Side-chain replacements in a minibinder against a bacterial SLT domain protein

The target is a bacterial transglycosylase SLT domain-containing protein.

Target sequence: MDTRSKSQKFREDVIRPTLNELGYGGDAAEELLLGTAAHESHLKYRTQKGGGPALGLYQMEPKTHNDIWENFLDYDKTGLADKISNFLDSDNKLDNLENNDRYATGMARAHYLRVNSPLPKSGDLDGQAKYWKDHYNTRNGKGTLDKYKRDYETYVKD

Starting binder sequence: MKDLSKEEQLEIAKKLTKEFKKKQGKLDKHAKVLFTLFLQGVYEAVNDPSFKFDFEKQLKRVIKVLK

Structure prediction before any mutation:
Amino acid sequence: MDTRSKSQKFREDVIRPTLNELGYGGDAAEELLLGTAAHESHLKYRTQKGGGPALGLYQMEPKTHNDIWENFLDYDKTGLADKISNFLDSDNKLDNLENNDRYATGMARAHYLRVNSPLPKSGDLDGQAKYWKDHYNTRNGKGTLDKYKRDYETYVKD
Amino acid sequence: MKDLSKEEQLEIAKKLTKEFKKKQGKLDKHAKVLFTLFLQGVYEAVNDPSFKFDFEKQLKRVIKVLK
């Protein structure tokens, strides 16, 4: 009997294997991505409330997705971009961003890899909230540190 | 080099960052992406004991593109 919570399943079956394949895993990265998804989608929504453009459990906008490819992954020669491409189950990258959680996880990790500052340490929820606010949510401006932390407590810690 | 502490790895990354900034306008986007990923790997290795990072391999790649 699988007694794991929804967040434990997502972390262990999706985030961890995805990040380990990319070579950019570890507890700090797993916690930041799990918290990002918990805050952005409650680990449930794959489209934006109110009809906005954001897609998938990490609520990434197509503009951000395309910028990561055009200005980062297309210039990668380390194998990162190839591994993210291998997660695709069709030619439609935006459909995969919405509906393929491994691909969406890879893209969210790539987004944070572009940030020129270290990830917060594992267990540092305050630092994780600030890192998300500074580097993931900067354009929308609607999220708050307190809301991120409450969502983490609600959807990750249960 | 293979037995370098995390602090020693970070010190090397700081020196390479100075060189990268001096050459930034002359480097192509492939070199910039490679350096970004190297720096992230060093940061994570310092901050997260569970992070696995092959410093020697990545350092060799970065030095090659900075020449």
């Amino acid at each position: 009997m699988d007694t794991r919570s929804k967040s434990q399943k997502f972390r262990e079956d999706v985030i961890r294997p995805t990040l380990n394949e990319l070579g950019y895993g570890g507890d700090a990265a797993e916690e930041l991505l799990l918290g990002t998804a918990a805050h952005e989608s409650h680990l449930k929504y794959r489209t934006q409330k109110g009809g906005g453009p954001a897609l998938g459990l990490y609520q990434m906008e197509p503009k951000t997705h395309n910028d990561i490819w055009e200005n980062f992954l297309d210039y990668d020669k380390t194998g990162l971009a190839d591994k993210i491409s291998n997660f695709l189950d069709s030619d439609n990258k935006l459909d995969n961003l919405e509906n393929n959680d491994r691909y969406a996880t890879g893209m969210a990790r790539a987004h944070y890899l572009r940030v020129n500052s270290p990830l917060p340490k594992s267990g540092d929820l305050d630092g994780q909230a600030k890192y998300w606010k500074d580097h993931y949510n900067t354009r929308n401006g609607k999220g708050t540190l307190d809301k991120y932390k409450r969502d983490y407590e609600t959807y990750v810690k249960d | 080099m293979k037995d370098l502490s995390k602090e020693e790895q970070l010190e090397i990354a700081k020196k390479l960052t100075k060189e990268f900034k001096k050459k930034q306008g002359k480097l192509d986007k492939h070199a910039k992406v490679l350096f970004t990923l190297f720096l992230q790997g060093v940061y994570e290795a310092v901050n997260d004991p569970s992070f696995k990072f092959d410093f020697e391999k990545q350092l060799k790649r970065v030095i090659k593109v900075l020449k």

All structures here are modeled, and every effect on binding is a computed estimate that has not been tested by experiment.

Step 1. For V33K, predicted binding to the target is far lower than for the starting design, which serves as the first reference. Binder Val33 sits on helix 2 and rests against target Phe72, Tyr75 and Asp76. With lysine there, no reliable arrangement of the complex emerges, so there are no new contacts to read. The likely difficulty is that a long, charged side chain fits poorly where a compact nonpolar one meets two aromatic rings, and the nearby aspartate does not appear to compensate. The binder keeps Val33.

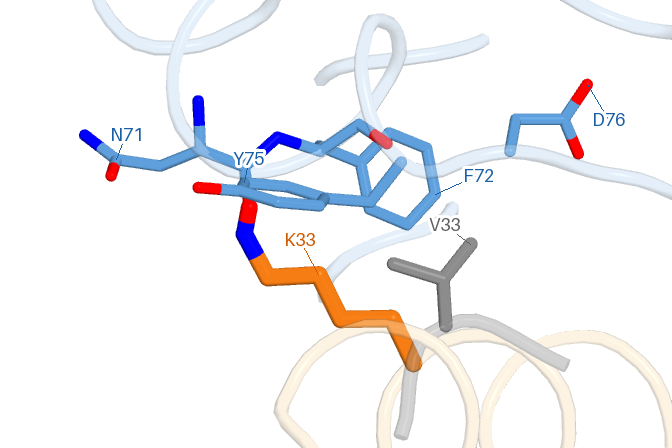
Close-up of V33K, with the old side chain in gray, the new one in orange, and target Asn71, Phe72, Tyr75 and Asp76 in blue. Each close-up shows one of several predicted models, with close polar atoms joined by dashes; the description keeps to bonds found in a majority of the models.

Step 2. Grafting K29L onto the reference leaves its predicted grip on the target about the same. Binder Lys29, on helix 2, lies against target Tyr75, and leucine does likewise. Both can offer a stretch of hydrocarbon to the tyrosine ring, which suggests that this contact does not depend on the positive charge. The replacement is not carried forward.

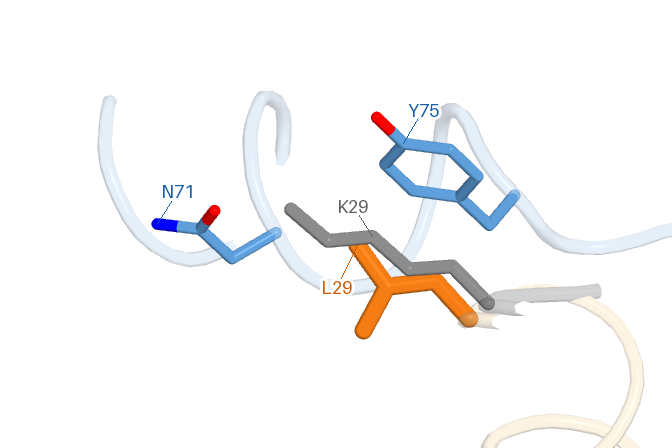
Close-up of K29L with target Asn71 and Tyr75.

Step 3. In mutant Q40I, computed target binding is preserved. Binder Gln40, on helix 2, touches target Leu113 and hydrogen-bonds to the backbone of target Val115 and Ser117. Isoleucine keeps the Leu113 contact, but its side chain cannot form those bonds. Binder Thr36 also parts from target Phe72, and binder Tyr43 from target Ser117. Either these interactions add little, or a more hydrophobic partner for the leucine offsets their loss. The reference retains Gln40.

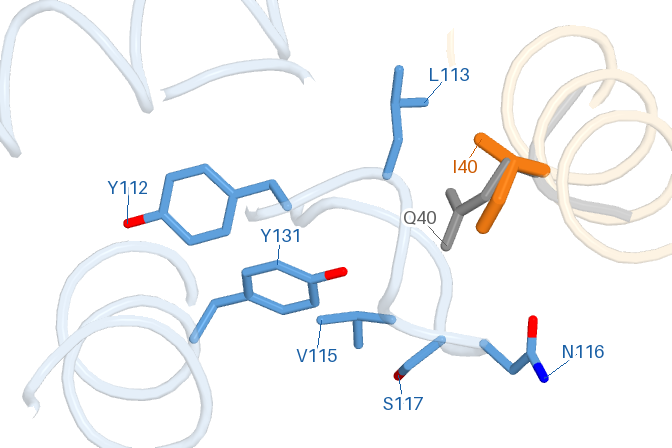
Close-up of Q40I with nearby target residues, including Leu113, Val115 and Ser117.

Step 4. Binding is evaluated for L37Q, which is predicted to hurt it badly. Binder Leu37, in the middle of helix 2, nestles among target Phe72, Leu80 and Leu113. Glutamine keeps only the phenylalanine from this group and forms a hydrogen bond to target Asp76. Elsewhere, binder Thr36 gains contact with target Arg114, but binder His30 loses its packing against target Tyr75, binder Val33 leaves target Asp76, and binder Asn47 loses its bond to the backbone of target Leu119. A new hydrogen bond seems a poor exchange for filling a hydrophobic patch. The binder keeps Leu37.

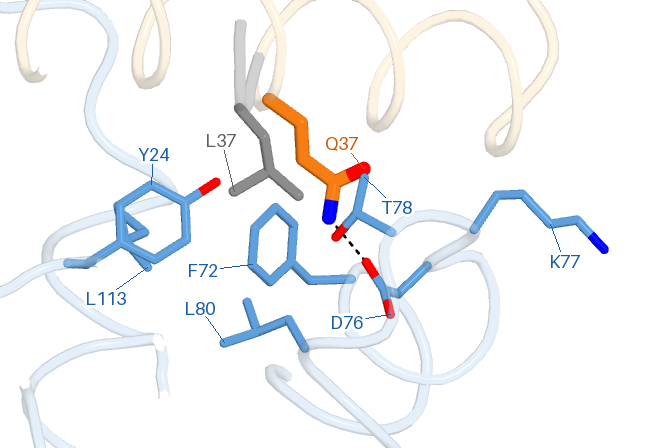
Close-up of L37Q with nearby target residues, including Phe72, Asp76, Leu80 and Leu113.

Step 5. The E44W variant is predicted to bind the target worse than the reference. Binder Glu44, on helix 2, contacts target Leu119, while tryptophan reaches target Tyr24 and Arg109 as well. The wider contact does not itself explain the decline. One possibility is that a flexible acid suits the surroundings of the positively charged arginine better than a bulky, rigid ring does. The starting design remains the reference.

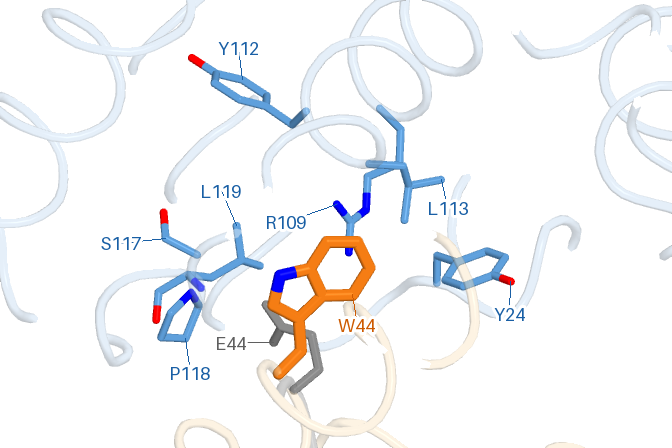
Close-up of E44W with nearby target residues, including Tyr24, Arg109 and Leu119.

Step 6. For Q58M+R61M, predicted binding to the target is higher. Both positions lie on binder helix 3, where Gln58 has no lasting target contact and Arg61 only grazes target Thr78. After the change, binder Met58 rests on that threonine, and binder Met61 brushes target Lys77 and Thr78. The backbone of binder Leu37 also gains a hydrogen bond to target Tyr24. Flexible, nonpolar methionines may settle well around the threonine's methyl group, and removing a positive charge near a target lysine may help. Because the replacements arrive together, neither can take the credit alone. The double variant becomes the reference.

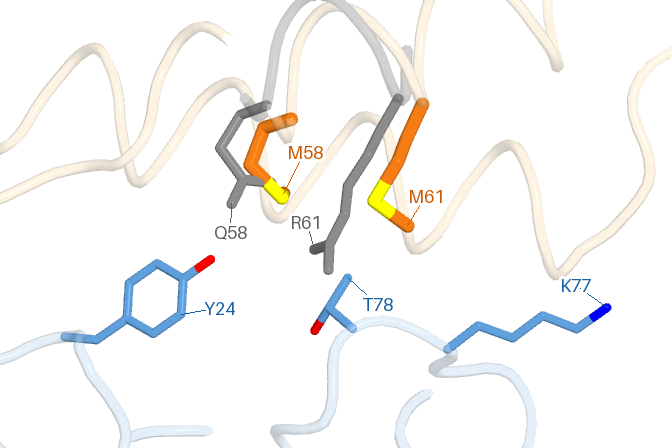
Close-up of Q58M+R61M with target Tyr24, Lys77 and Thr78.

Step 7. Grafting L59V onto the new reference leaves its modeled grip on the target essentially unchanged. Binder position 59 is next to Met58 on helix 3, yet neither leucine nor valine there makes a persistent target contact. Consecutive residues in a helix point in different directions, so the neighbor of an interface residue need not share its role. The binder keeps Leu59.

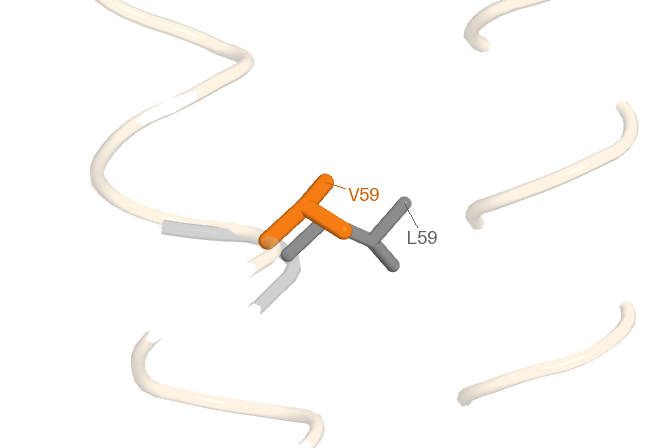
Close-up of L59V, with no target residue near enough to be drawn.

Step 8. In mutant E44F+M61Q, computed target binding is greatly diminished. On binder helix 2, Phe44 keeps the glutamate's contact with target Leu119 and adds target Tyr24. On binder helix 3, Gln61 gives up the methionine's light touch on target Lys77 and Thr78. The hydrogen bond from the backbone of binder Leu37 to target Tyr24 disappears too. A ring at position 44 may disturb that tyrosine, and the result echoes E44W, but the cost cannot be divided between the two replacements. Neither is kept.

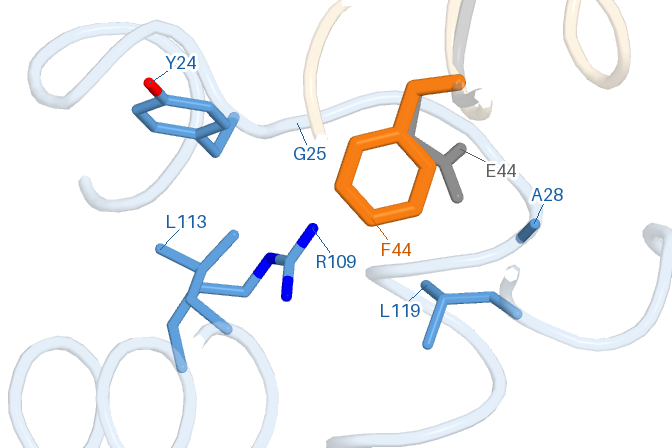
Close-up of E44F with nearby target residues, including Tyr24, Arg109 and Leu119.

Step 9. Binding is evaluated for H30V, which is predicted neither to help nor to hurt it. Binder His30, early in helix 2, lies against target Tyr75 and Lys77 and hydrogen-bonds to the tyrosine's backbone. Valine still touches both residues but lacks the bond. As at binder position 40, a hydrogen bond appears dispensable when a nonpolar side chain maintains the packing. The reference retains His30.

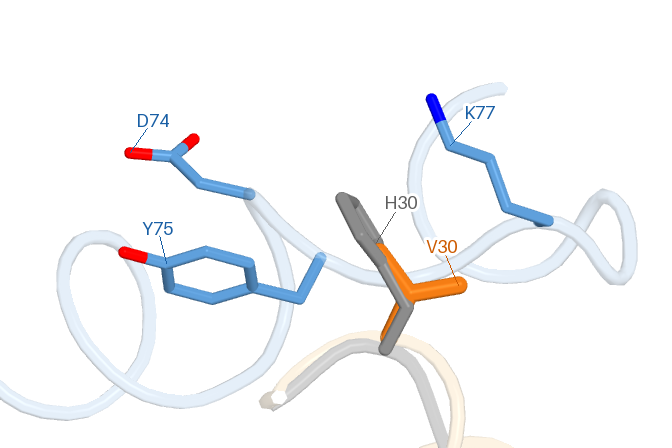
Close-up of H30V with target Asp74, Tyr75 and Lys77.

Step 10. The K6P variant is predicted to bind the target better. Binder position 6 lies at the beginning of helix 1, and neither lysine nor proline there stays in touch with the target, so the contacts do not explain the gain. Proline restricts the backbone and is often well accommodated in the first turn of a helix. It might steady the binder's own fold, although that is conjecture. K6P joins Q58M+R61M in the reference.

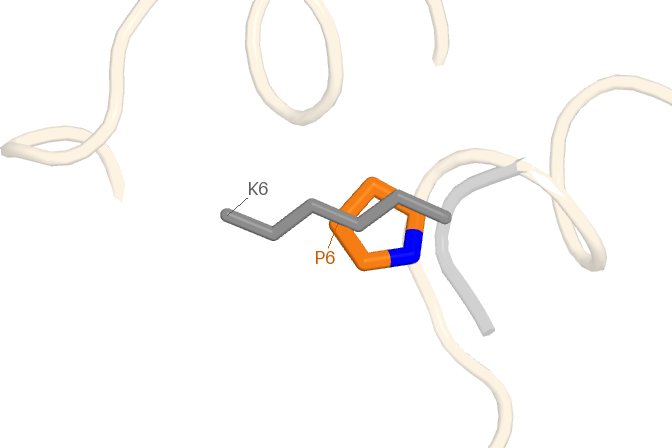
Close-up of K6P, with no target residue close enough to appear.

Step 11. For L59V, now tried on the reference that carries K6P, predicted binding to the target is steady. Once again, neither side chain at this helix 3 position engages the target in a lasting way. The smaller hydrophobic residue seems tolerated in both backgrounds without offering an advantage, and binder Leu59 stays.

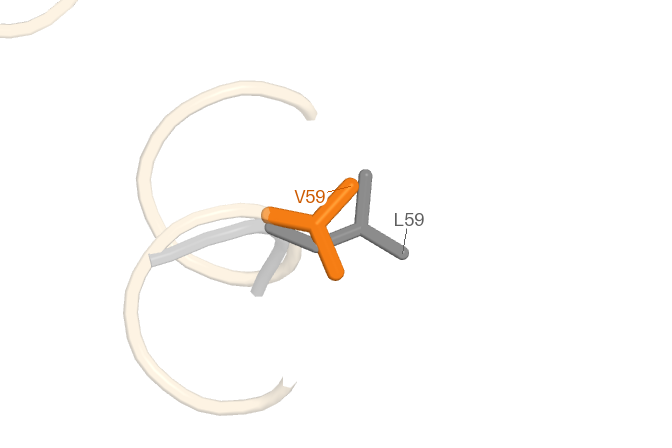
Close-up of L59V, with no target residue within drawing range.

Step 12. Grafting K15E onto the reference leaves its expected hold on the target much as it was. The replacement reverses a charge on binder helix 1, where neither lysine nor glutamate has a stable target partner. Charge at this spot seems to matter little to the interface. The binder keeps Lys15.

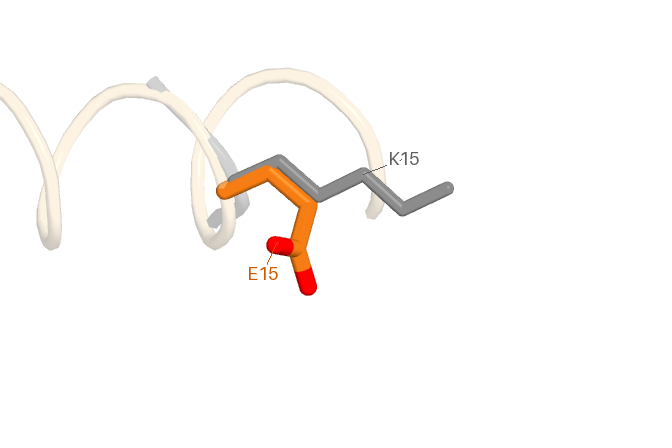
Close-up of K15E, with no target residue near enough to be shown.

Step 13. In mutant Q24E, modeled target binding is preserved. Binder Gln24, also on helix 1, gives way to an acid of nearly the same shape. Neither has a sustained contact with the target, which is consistent with the neutral outcome. The replacement is set aside.

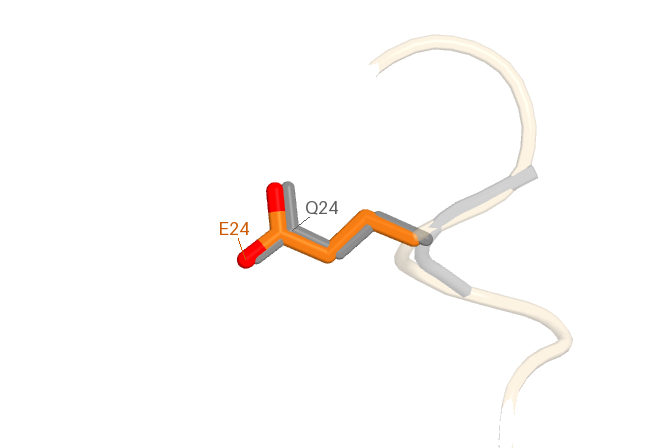
Close-up of Q24E, with no target residue close enough to be drawn.

Step 14. Binding is evaluated for V33E, which is predicted to hurt it severely. On binder helix 2, glutamate keeps the valine's contacts with target Phe72 and Asp76 but loses target Tyr75, and it brings a negative charge close to that of the aspartate. Binder His30 also stops packing against target Tyr75, and the backbone of binder Leu37 loses its bond to target Tyr24. New contacts from binder Leu37 to target Thr78, and from binder Gln40 and Tyr43 to target Ser117, do not make up the difference. Repulsion probably contributes, but lysine also fares very poorly here. The explanation that covers both is that the site prefers a compact, uncharged side chain. Binder Val33 stays.

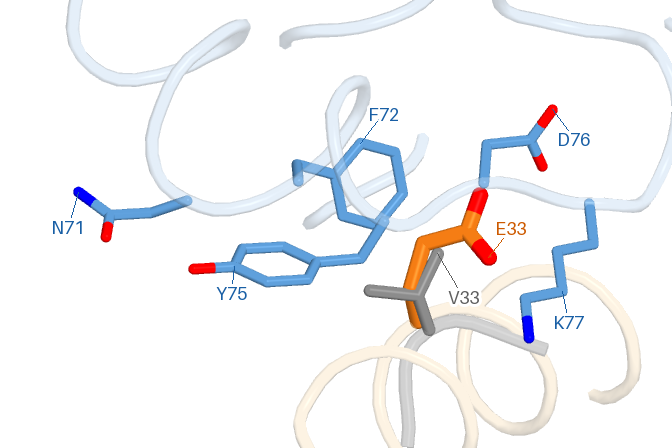
Close-up of V33E with target Asn71, Phe72, Tyr75, Asp76 and Lys77.

Step 15. The Y43L variant is predicted to bind the target better. Binder Tyr43, late in helix 2, leans on target Pro118, and leucine preserves that nonpolar contact. The differences appear elsewhere. Binder Ser50 now packs against target Asp27, binder Phe53 meets target Tyr24, and binder Lys57 hydrogen-bonds to the backbone of target Thr78, while binder Asn47 loses its bond to the backbone of target Leu119. The smaller side chain may cover the proline adequately while letting the following loop and helix 3 settle closer to the target. Y43L enters the reference.

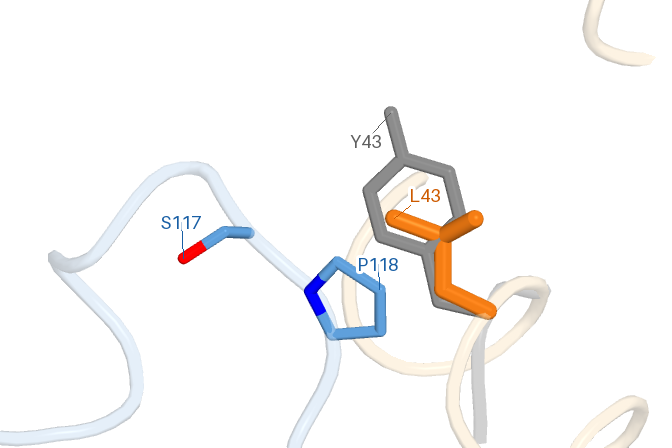
Close-up of Y43L with target Ser117 and Pro118.

Step 16. For K29V+M61T, predicted binding to the target is lower. On binder helix 2, Val29 touches target Tyr75 as the lysine does. On helix 3, binder Met61 rests against target Thr78 in the current reference, whereas the shorter threonine has no lasting target contact. Binder Lys57 loses its bond to the backbone of target Thr78, binder Asn47 parts from target Lys121, and binder Asp48 from target Gly26. These losses, along with the tolerance for K29L, point toward position 61, although neither replacement is tested alone and valine is less comfortable in a helix than leucine. The pair is not kept.

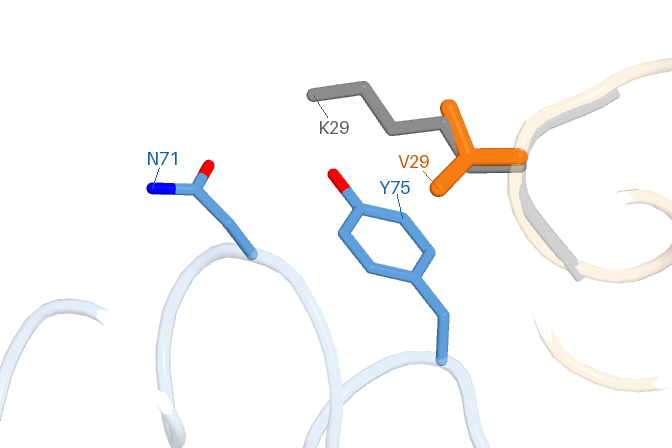
Close-up of K29V with target Asn71 and Tyr75.

The best design overall is the reference from step 15, carrying K6P+Y43L+Q58M+R61M. It is predicted to bind far better than the starting design, and its interface is modeled with confidence.

Final binder sequence: MKDLSPEEQLEIAKKLTKEFKKKQGKLDKHAKVLFTLFLQGVLEAVNDPSFKFDFEKMLKMVIKVLK

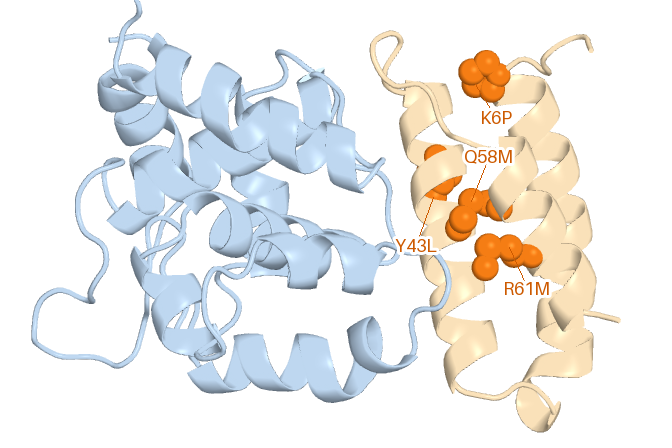
The whole final complex, with the target in pale blue, the binder in pale orange, and the side chains that differ from the start as orange spheres.

The predictions favor an interface built around a nonpolar center on binder helix 2. A compact valine at position 33 meets target Phe72 and Tyr75, and a leucine at position 37 lies among target Tyr24, Phe72, Leu80 and Leu113. Farther along the helix, leucine is favored over tyrosine at position 43, facing target Pro118. Glutamate is the preferred residue of those tried at position 44, and in the final model it forms a salt bridge with target Arg109. Binder positions 29, 30 and 40 are more permissive, each accepting an aliphatic side chain that maintains its packing.

Around this center, the favored design lays binder Asp48, Ser50, Phe51 and Phe53 along the target stretch from Gly23 to Ala28, and presents methionines at binder positions 58 and 61 to target Thr78, supported by a hydrogen bond from binder Lys57. Proline at binder position 6 is also favored, though it lies away from the interface. The predictions argue against a charge of either sign at binder position 33, a polar amide at 37, and a large aromatic ring at 44. More tentatively, since the evidence comes only from paired replacements, they also argue against trading binder Met61 for glutamine or threonine.